Q: The target is a putative bacterial RNA 2'-phosphotransferase: MKYAMVKSGRYMVHSVPKKLLKQPAIPPIALYHGTSPELARIILKDGLLPMRRQYVYLSIDIDTAIQVGRRKSNKPVLLQIETDGTMKNGTIFYRGNDIVWLANHISSEFIASHVQE

The starting design is an antibody Fv: VH: EVQLVESGGGLVQPGGSLRLSCAASGFRFSIYIMNWVRQAPGKGLEWVGEIYNKINGYTTHYAESVKGRFTISRDDSKNSLYLQMNSLKTEDTAVYYCARFLSGAATGGGGDPDDMPWGQGTTVTVSS VL: DIVMTQTPLSLSVTPGQPASISCKSSQSLALDEDRQTLNWVLQKPGQSPQRLIYEEKNRESGVPDRFSGSGSGTDFTLKISRVEAEDVGVYYCMQQLTLDTFGQGTKLEIK

A model of the two together, with the target as the first chain:
Amino acid sequence: MKYAMVKSGRYMVHSVPKKLLKQPAIPPIALYHGTSPELARIILKDGLLPMRRQYVYLSIDIDTAIQVGRRKSNKPVLLQIETDGTMKNGTIFYRGNDIVWLANHISSEFIASHVQE
Amino acid sequence: EVQLVESGGGLVQPGGSLRLSCAASGFRFSIYIMNWVRQAPGKGLEWVGEIYNKINGYTTHYAESVKGRFTISRDDSKNSLYLQMNSLKTEDTAVYYCARFLSGAATGGGGDPDDMPWGQGTTVTVSS
Amino acid sequence: DIVMTQTPLSLSVTPGQPASISCKSSQSLALDEDRQTLNWVLQKPGQSPQRLIYEEKNRESGVPDRFSGSGSGTDFTLKISRVEAEDVGVYYCMQQLTLDTFGQGTKLEIK
């Protein structure tokens, strides 16, 4: 079925949004998410959801996650994601760049509040 | 069907102890934070406390009114939540509910009554 | 601790008429740009509580569209456009930003 200008009849478009072009990849065993204490509490209840974005953004290491969390709070909370269980539960991971990973949803069962060492 | 069933309520004298239980079914109990809430006769709802899941070390938090006297625990192998109440006072007289308090649309944007299930309650009376 | 204050504490309404319940928090309940950590919970006579509205404005499944939530920050409102006999009970606002605390409750009765 089609679309464009000539399609004047009773019709129109299906318009499927253009898919994100990123390719699935295998993440490290642990990824991190830095956020405010209030958001962390909600994430531990509901899971980590993309909300208005297409993806959840995850940091490759603790230092990066803390820096991201400081944008939301001067006392950021660090969450650790257990990625092996998350993948076995059906979540697909994508590499965003050298320090950022992407996923569409992380179940709260794989999210722990990280005690910083 | 998600169900939460409280038990163990009864009559107890001030200074006494009582242990409440909550049996969960119809959902993966072990992965959720669980809550106790109480309601004194003719009064409103009062949050009592919460217990986190295993990956978060079963951490607990309590309302100031019960700290040091009440202890929340869970047994994931039995899908059970517990409230140990010690040094009971007459103001602890209430119906006690267990509940799961998801904050948002964990089941996708539509909402589901099972996102915040409550039990039917068990009555504790602390009286001389 | 966040204090939740409801007004009125009691409301008597003729069936078919609107009702409005206010909830004020001692601190902003905004989680981010889009989310307010405020729920509305109804306890009907002889029943356990049930959530009606989550995150300020979203109705739980099965809740009639005559119920609506609005507000942001520290001021929130639950409205019932046309009260029915089945709507009687006690309505609580509940915040989840820090701990999970309730307002005092608003008892809705039919005249």

How does it sit on the target?

A: All structures and effects on binding here are computed estimates, not measurements. Numbering runs sequentially along each chain.

The Fv straddles the target helix from E38 to D46. VH E50 forms a salt bridge with target R41, and VL D100 with R41 and K45. VH I33 and Y52 cover target L44, VL L31 rests on target E38, L39 and I42, and the CDR-H3 backbone hydrogen-bonds to target D46. Alongside, VH I55 and N56 meet the target strand around I111.

Q: Is L to Y at VL position 97 likely to harm binding?

A: No, it is likely beneficial, and this design becomes the parent sequence. Both side chains lie against target E38 from CDR-L3, though tyrosine may better suit such a polar neighbour. Elsewhere, the VH I31 backbone gains a hydrogen bond to target S108.

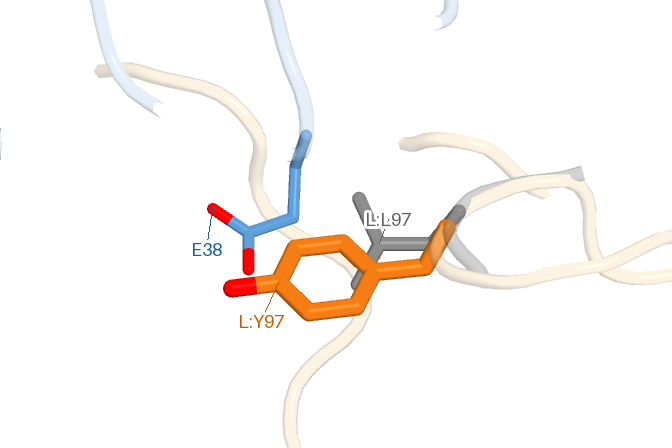
VL L to Y at position 97 beside target E38, with the old side chain gray, the new one orange and the target blue. The close-ups each come from a single predicted structure, whose polar contacts are dashed; the text follows the consensus of the predictions, so the two can differ.

Q: With Y to F at VH position 52 and L to P at VH position 102, is affinity gained or lost?

A: It is predicted to be lost, so the parent sequence stays. VH F52 still covers target L44, but backbone hydrogen bonds from VH G104 to target D46 and VL L99 to target R41 disappear. Proline may distort CDR-H3, although the missing hydroxyl could also matter.

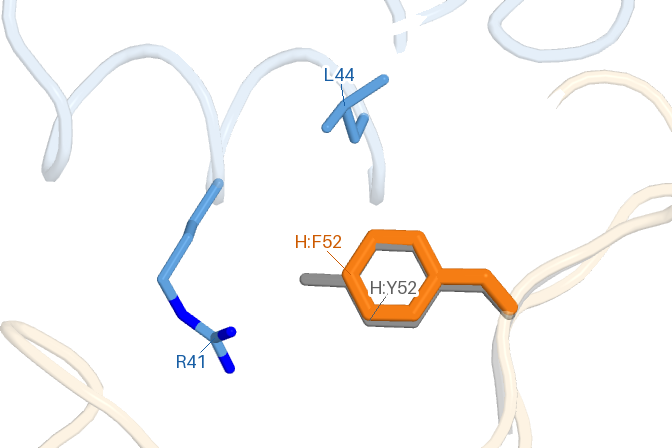
VH Y to F at position 52, with target R41 and L44.

Q: Does N to Y at VH position 53 reduce binding?

A: Yes, predicted binding falls sharply. This CDR-H2 asparagine only grazes target S108 and E109. With tyrosine the Fv cannot be placed reliably, so crowding by the ring is only a guess.

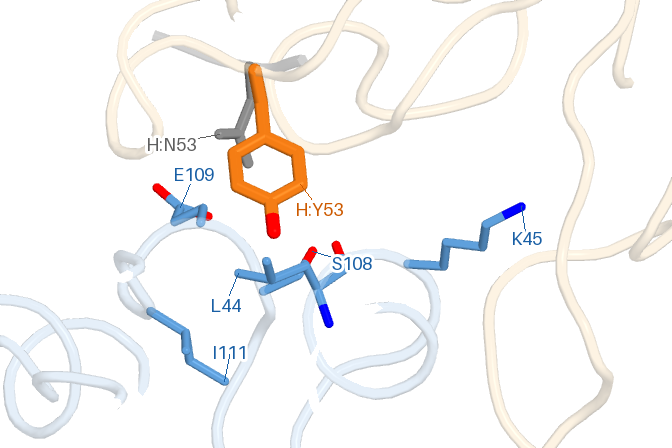
VH N to Y at position 53, laid onto the parent's pose near target L44, S108 and E109.

Q: What are Y to D at VH position 32 and G to L at VH position 104 likely to do to binding?

A: Likely diminish it greatly, with no dependable pose. In the parent sequence, VH Y32 skims target K45 and the VH G104 backbone bonds to target D46. The loop may need glycine's flexibility, or the new acid may be unwelcome.

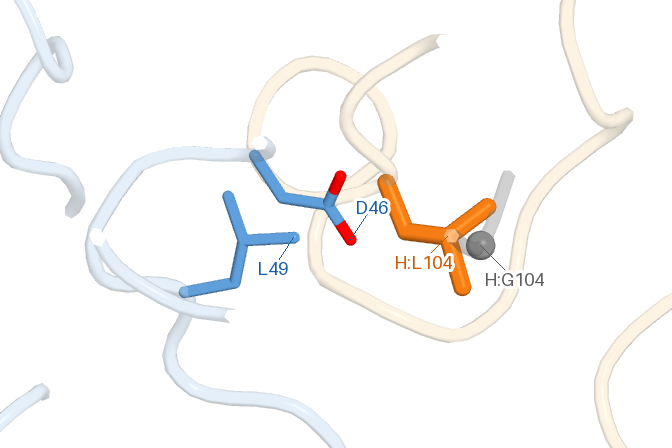
VH G to L at position 104, overlaid on the parent's pose with target D46 and L49.

Q: Are I to K at VH position 31 and E to Y at VH position 50 likely to be harmful?

A: Yes, likely harmful. VH K31 still lies against target E109, but the backbone bond to target S108 goes. VH Y50 replaces the salt bridge to target R41 with a hydrogen bond. Losing that charge pair plausibly costs something, even though VL Y97 gains a bond to target E38.

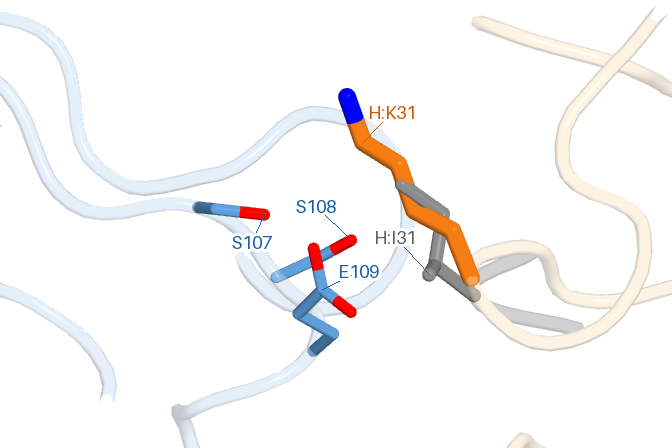
VH I to K at position 31, with target S107, S108 and E109.

Q: Does N to K at VH position 53 gain or lose affinity?

A: Neither; predicted affinity is about conserved, and the mutation is not kept. Lysine reaches the backbone of target L44 with a hydrogen bond. However, VH I31 loses its bond to target S108, and VH N56 its contacts with target A112 and S113, which may cancel the gain.

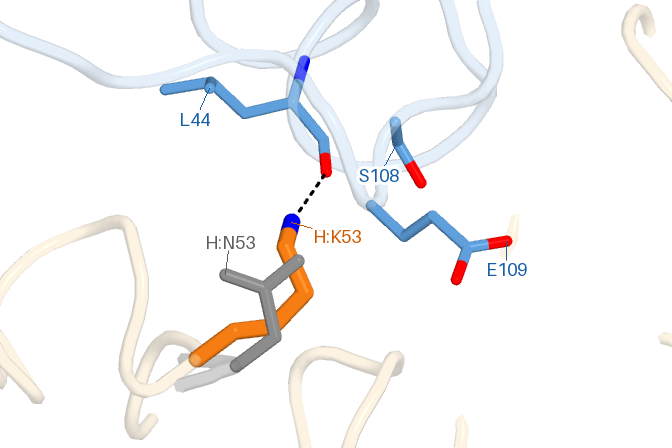
VH N to K at position 53, with target L44, S108 and E109.

Q: Do I to Y at VH position 55 and S to M at VH position 103 reduce binding?

A: Yes, a large drop is predicted, and no convincing complex emerges. In the parent sequence, VH I55 fits against target E109 through A112, while VH S103 touches target I42 and bonds to D46. Both replacements are bulkier and may not fit.

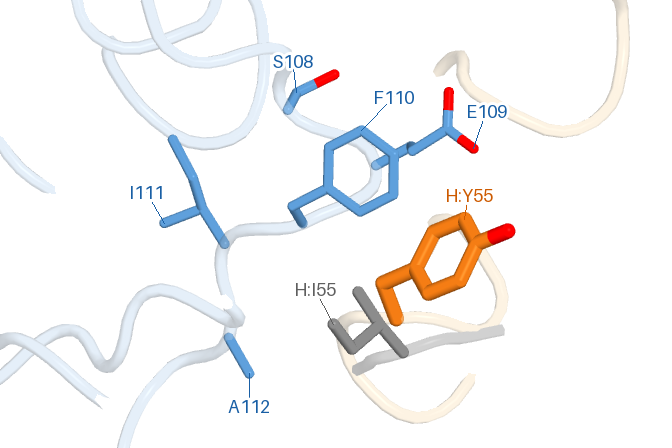
VH I to Y at position 55, laid onto the parent's pose beside target S108 through A112.

Q: What are E to Y at VH position 50 and L to F at VL position 31 likely to do?

A: Likely weaken binding severely. The pose is too uncertain to read. The pair removes the charge facing target R41 and puts a rigid ring where leucine fits against target E38, L39 and I42, so either could contribute.

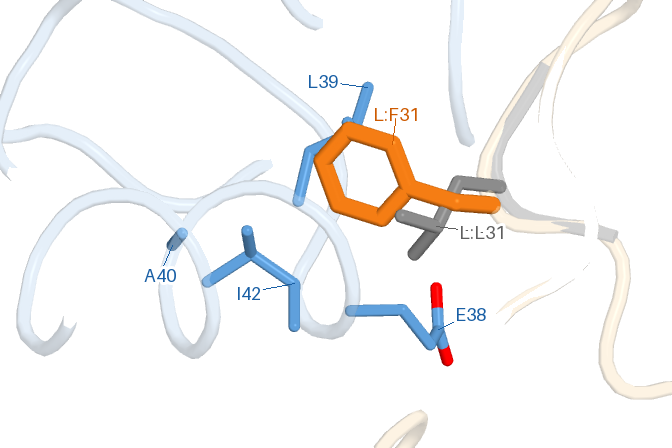
VL L to F at position 31, overlaid on the parent's pose with target E38, L39 and I42.

Q: Are A to K at VH position 105 and T to S at VL position 37 likely to hurt?

A: No, they likely help, and both join the parent sequence. The alanine has no steady contact, whereas VH K105 brushes target D46 and L49. VL position 37 grazes target I42 either way. A positive charge near target D46 might offset the nearby VL E55, but the contacts don't explain the gain well: VH I31, S103 and A106 each lose an interaction.

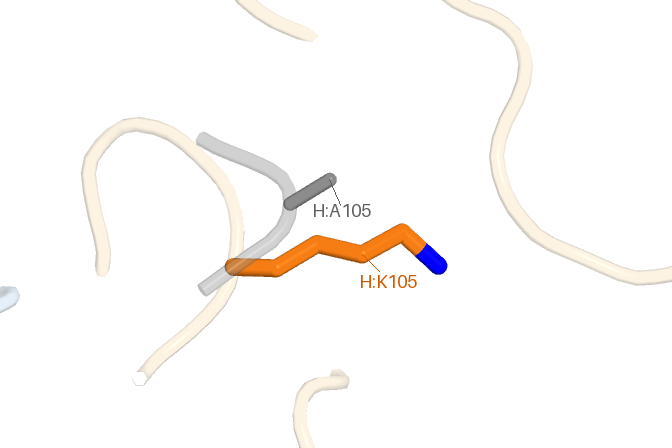
VH A to K at position 105, with no target residue close enough to draw.

Q: Does S to M at VH position 103, alone, gain or lose affinity?

A: It loses predicted affinity. Methionine keeps both the packing against target I42 and the backbone bond to target D46, so the contacts offer no explanation. A small residue may simply suit this part of CDR-H3.

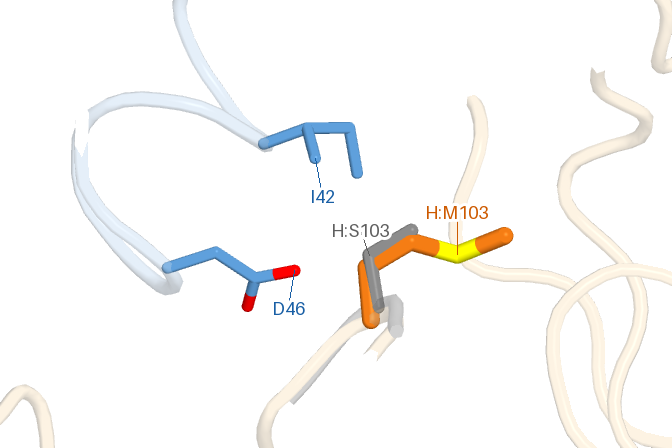
VH S to M at position 103, with target I42 and D46.

Q: In VH, do I to L at position 55, N to H at position 56 and G to S at position 108 reduce binding?

A: Yes, modelled binding drops steeply. VH L55 keeps only target A112, letting go of E109, F110 and I111. VH H56 retains the bonds to the strand backbone and adds packing, while VH S108 loses the glycine's faint contacts. The poorer fit of leucine is a plausible cause, but it is not isolated.

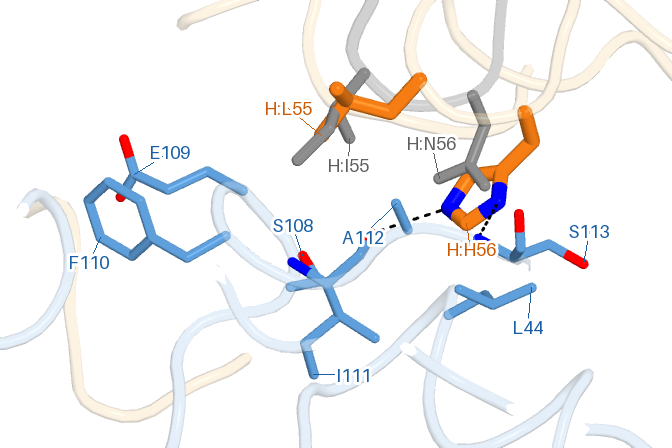
VH I to L at position 55 and N to H at position 56, with target L44 and S108 through S113.

Q: What's K to N at VH position 105 likely to do to binding?

A: Likely diminish it. Asparagine loses the light contact with target D46 and L49, and new contacts from VH A106 and G108 do not compensate. This suggests that lysine's charge or reach is useful.

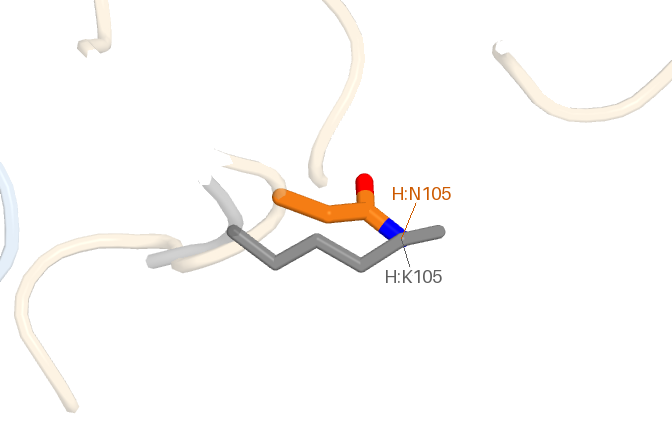
VH K to N at position 105, with no target residue near enough to show.

Q: In VH, are Y to T at position 32, K to R at position 105 and A to V at position 106 likely to be harmful?

A: Yes, likely harmful. VH T32 loses a glancing contact with target K45, and VH V106 skims target L49 instead of D46. Yet VH R105 settles against target I42 and M51, and VL E55 no longer sits near the like charge of target D46. These seemingly favorable changes leave the loss unexplained.

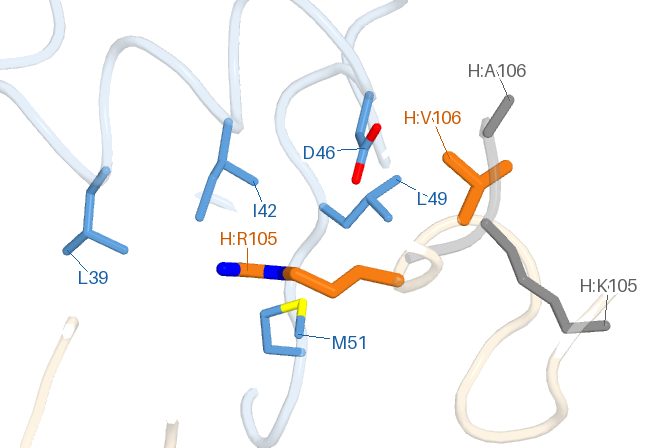
VH K to R at position 105 and A to V at position 106, with target I42, D46, L49 and M51.

Q: With N to K at VH position 53, T to V at VH position 107 and D to P at VL position 100, is affinity gained or lost?

A: A gain is predicted, and all three are kept. VH K53 hydrogen-bonds to target S108 and the L44 backbone. VH V107 gives up threonine's side-chain bond but keeps the backbone bond to target D46, and its packing spreads from target L49 to D46, G47 and H105.

VL P100 forfeits the salt bridges to target R41 and K45, and CDR-L3 changes its hold: VL Q96 bonds to target K45, while VL T98 replaces VL Q96 and L99 in backbone bonding to target R41. Since VH K53 alone is about neutral in an earlier parent sequence, the gain may come from the other mutations or from the combination.

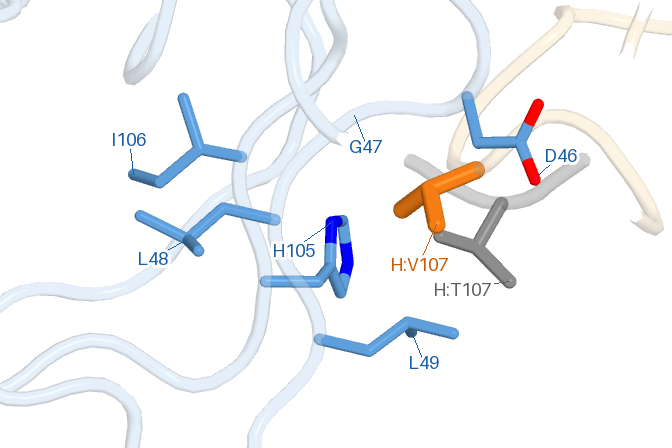
VH T to V at position 107, with target D46, G47, L49 and H105.

Q: Which design is best overall?

A: This last one, predicted to bind far better than the start. It carries VH K53, K105 and V107 with VL S37, Y97 and P100: VH: EVQLVESGGGLVQPGGSLRLSCAASGFRFSIYIMNWVRQAPGKGLEWVGEIYKKINGYTTHYAESVKGRFTISRDDSKNSLYLQMNSLKTEDTAVYYCARFLSGKAVGGGGDPDDMPWGQGTTVTVSS VL: DIVMTQTPLSLSVTPGQPASISCKSSQSLALDEDRQSLNWVLQKPGQSPQRLIYEEKNRESGVPDRFSGSGSGTDFTLKISRVEAEDVGVYYCMQQYTLPTFGQGTKLEIK

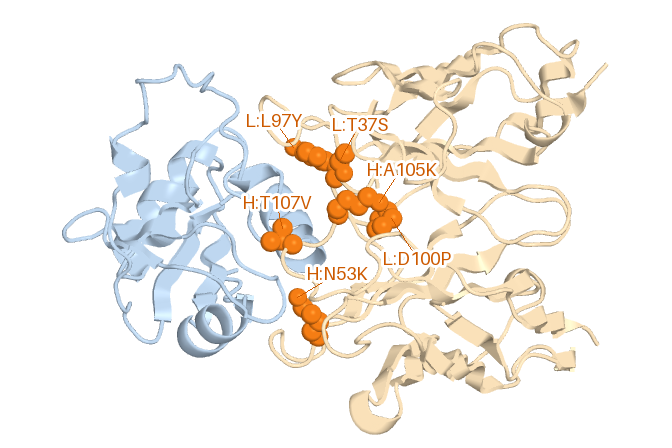
The final complex, with the target pale blue, the binder pale orange and side chains that differ from the start as orange spheres.

Q: What does this target want from a binder?

A: The predictions favor nonpolar cover for its helix from VH I33, VH Y52 and VL L31, an acid at VH 50 facing target R41, and tyrosine at VL 97 against target E38. They favor isoleucine at VH 55 on the neighbouring strand, with a hydrogen-bonding residue at VH 56. Around target D46, they favor small residues at VH 103 and 104 that offer their backbone, lysine at VH 105 and, as part of a combination, valine at VH 107. The salt bridges from VL 100 appear dispensable in that same combination.

They disfavor tyrosine at VH 53, methionine at VH 103 and asparagine at VH 105. Designs that add bulk at VH 50, 55 or 104 or at VL 31, or proline at VH 102, also fare poorly, though those mutations are seen only alongside others.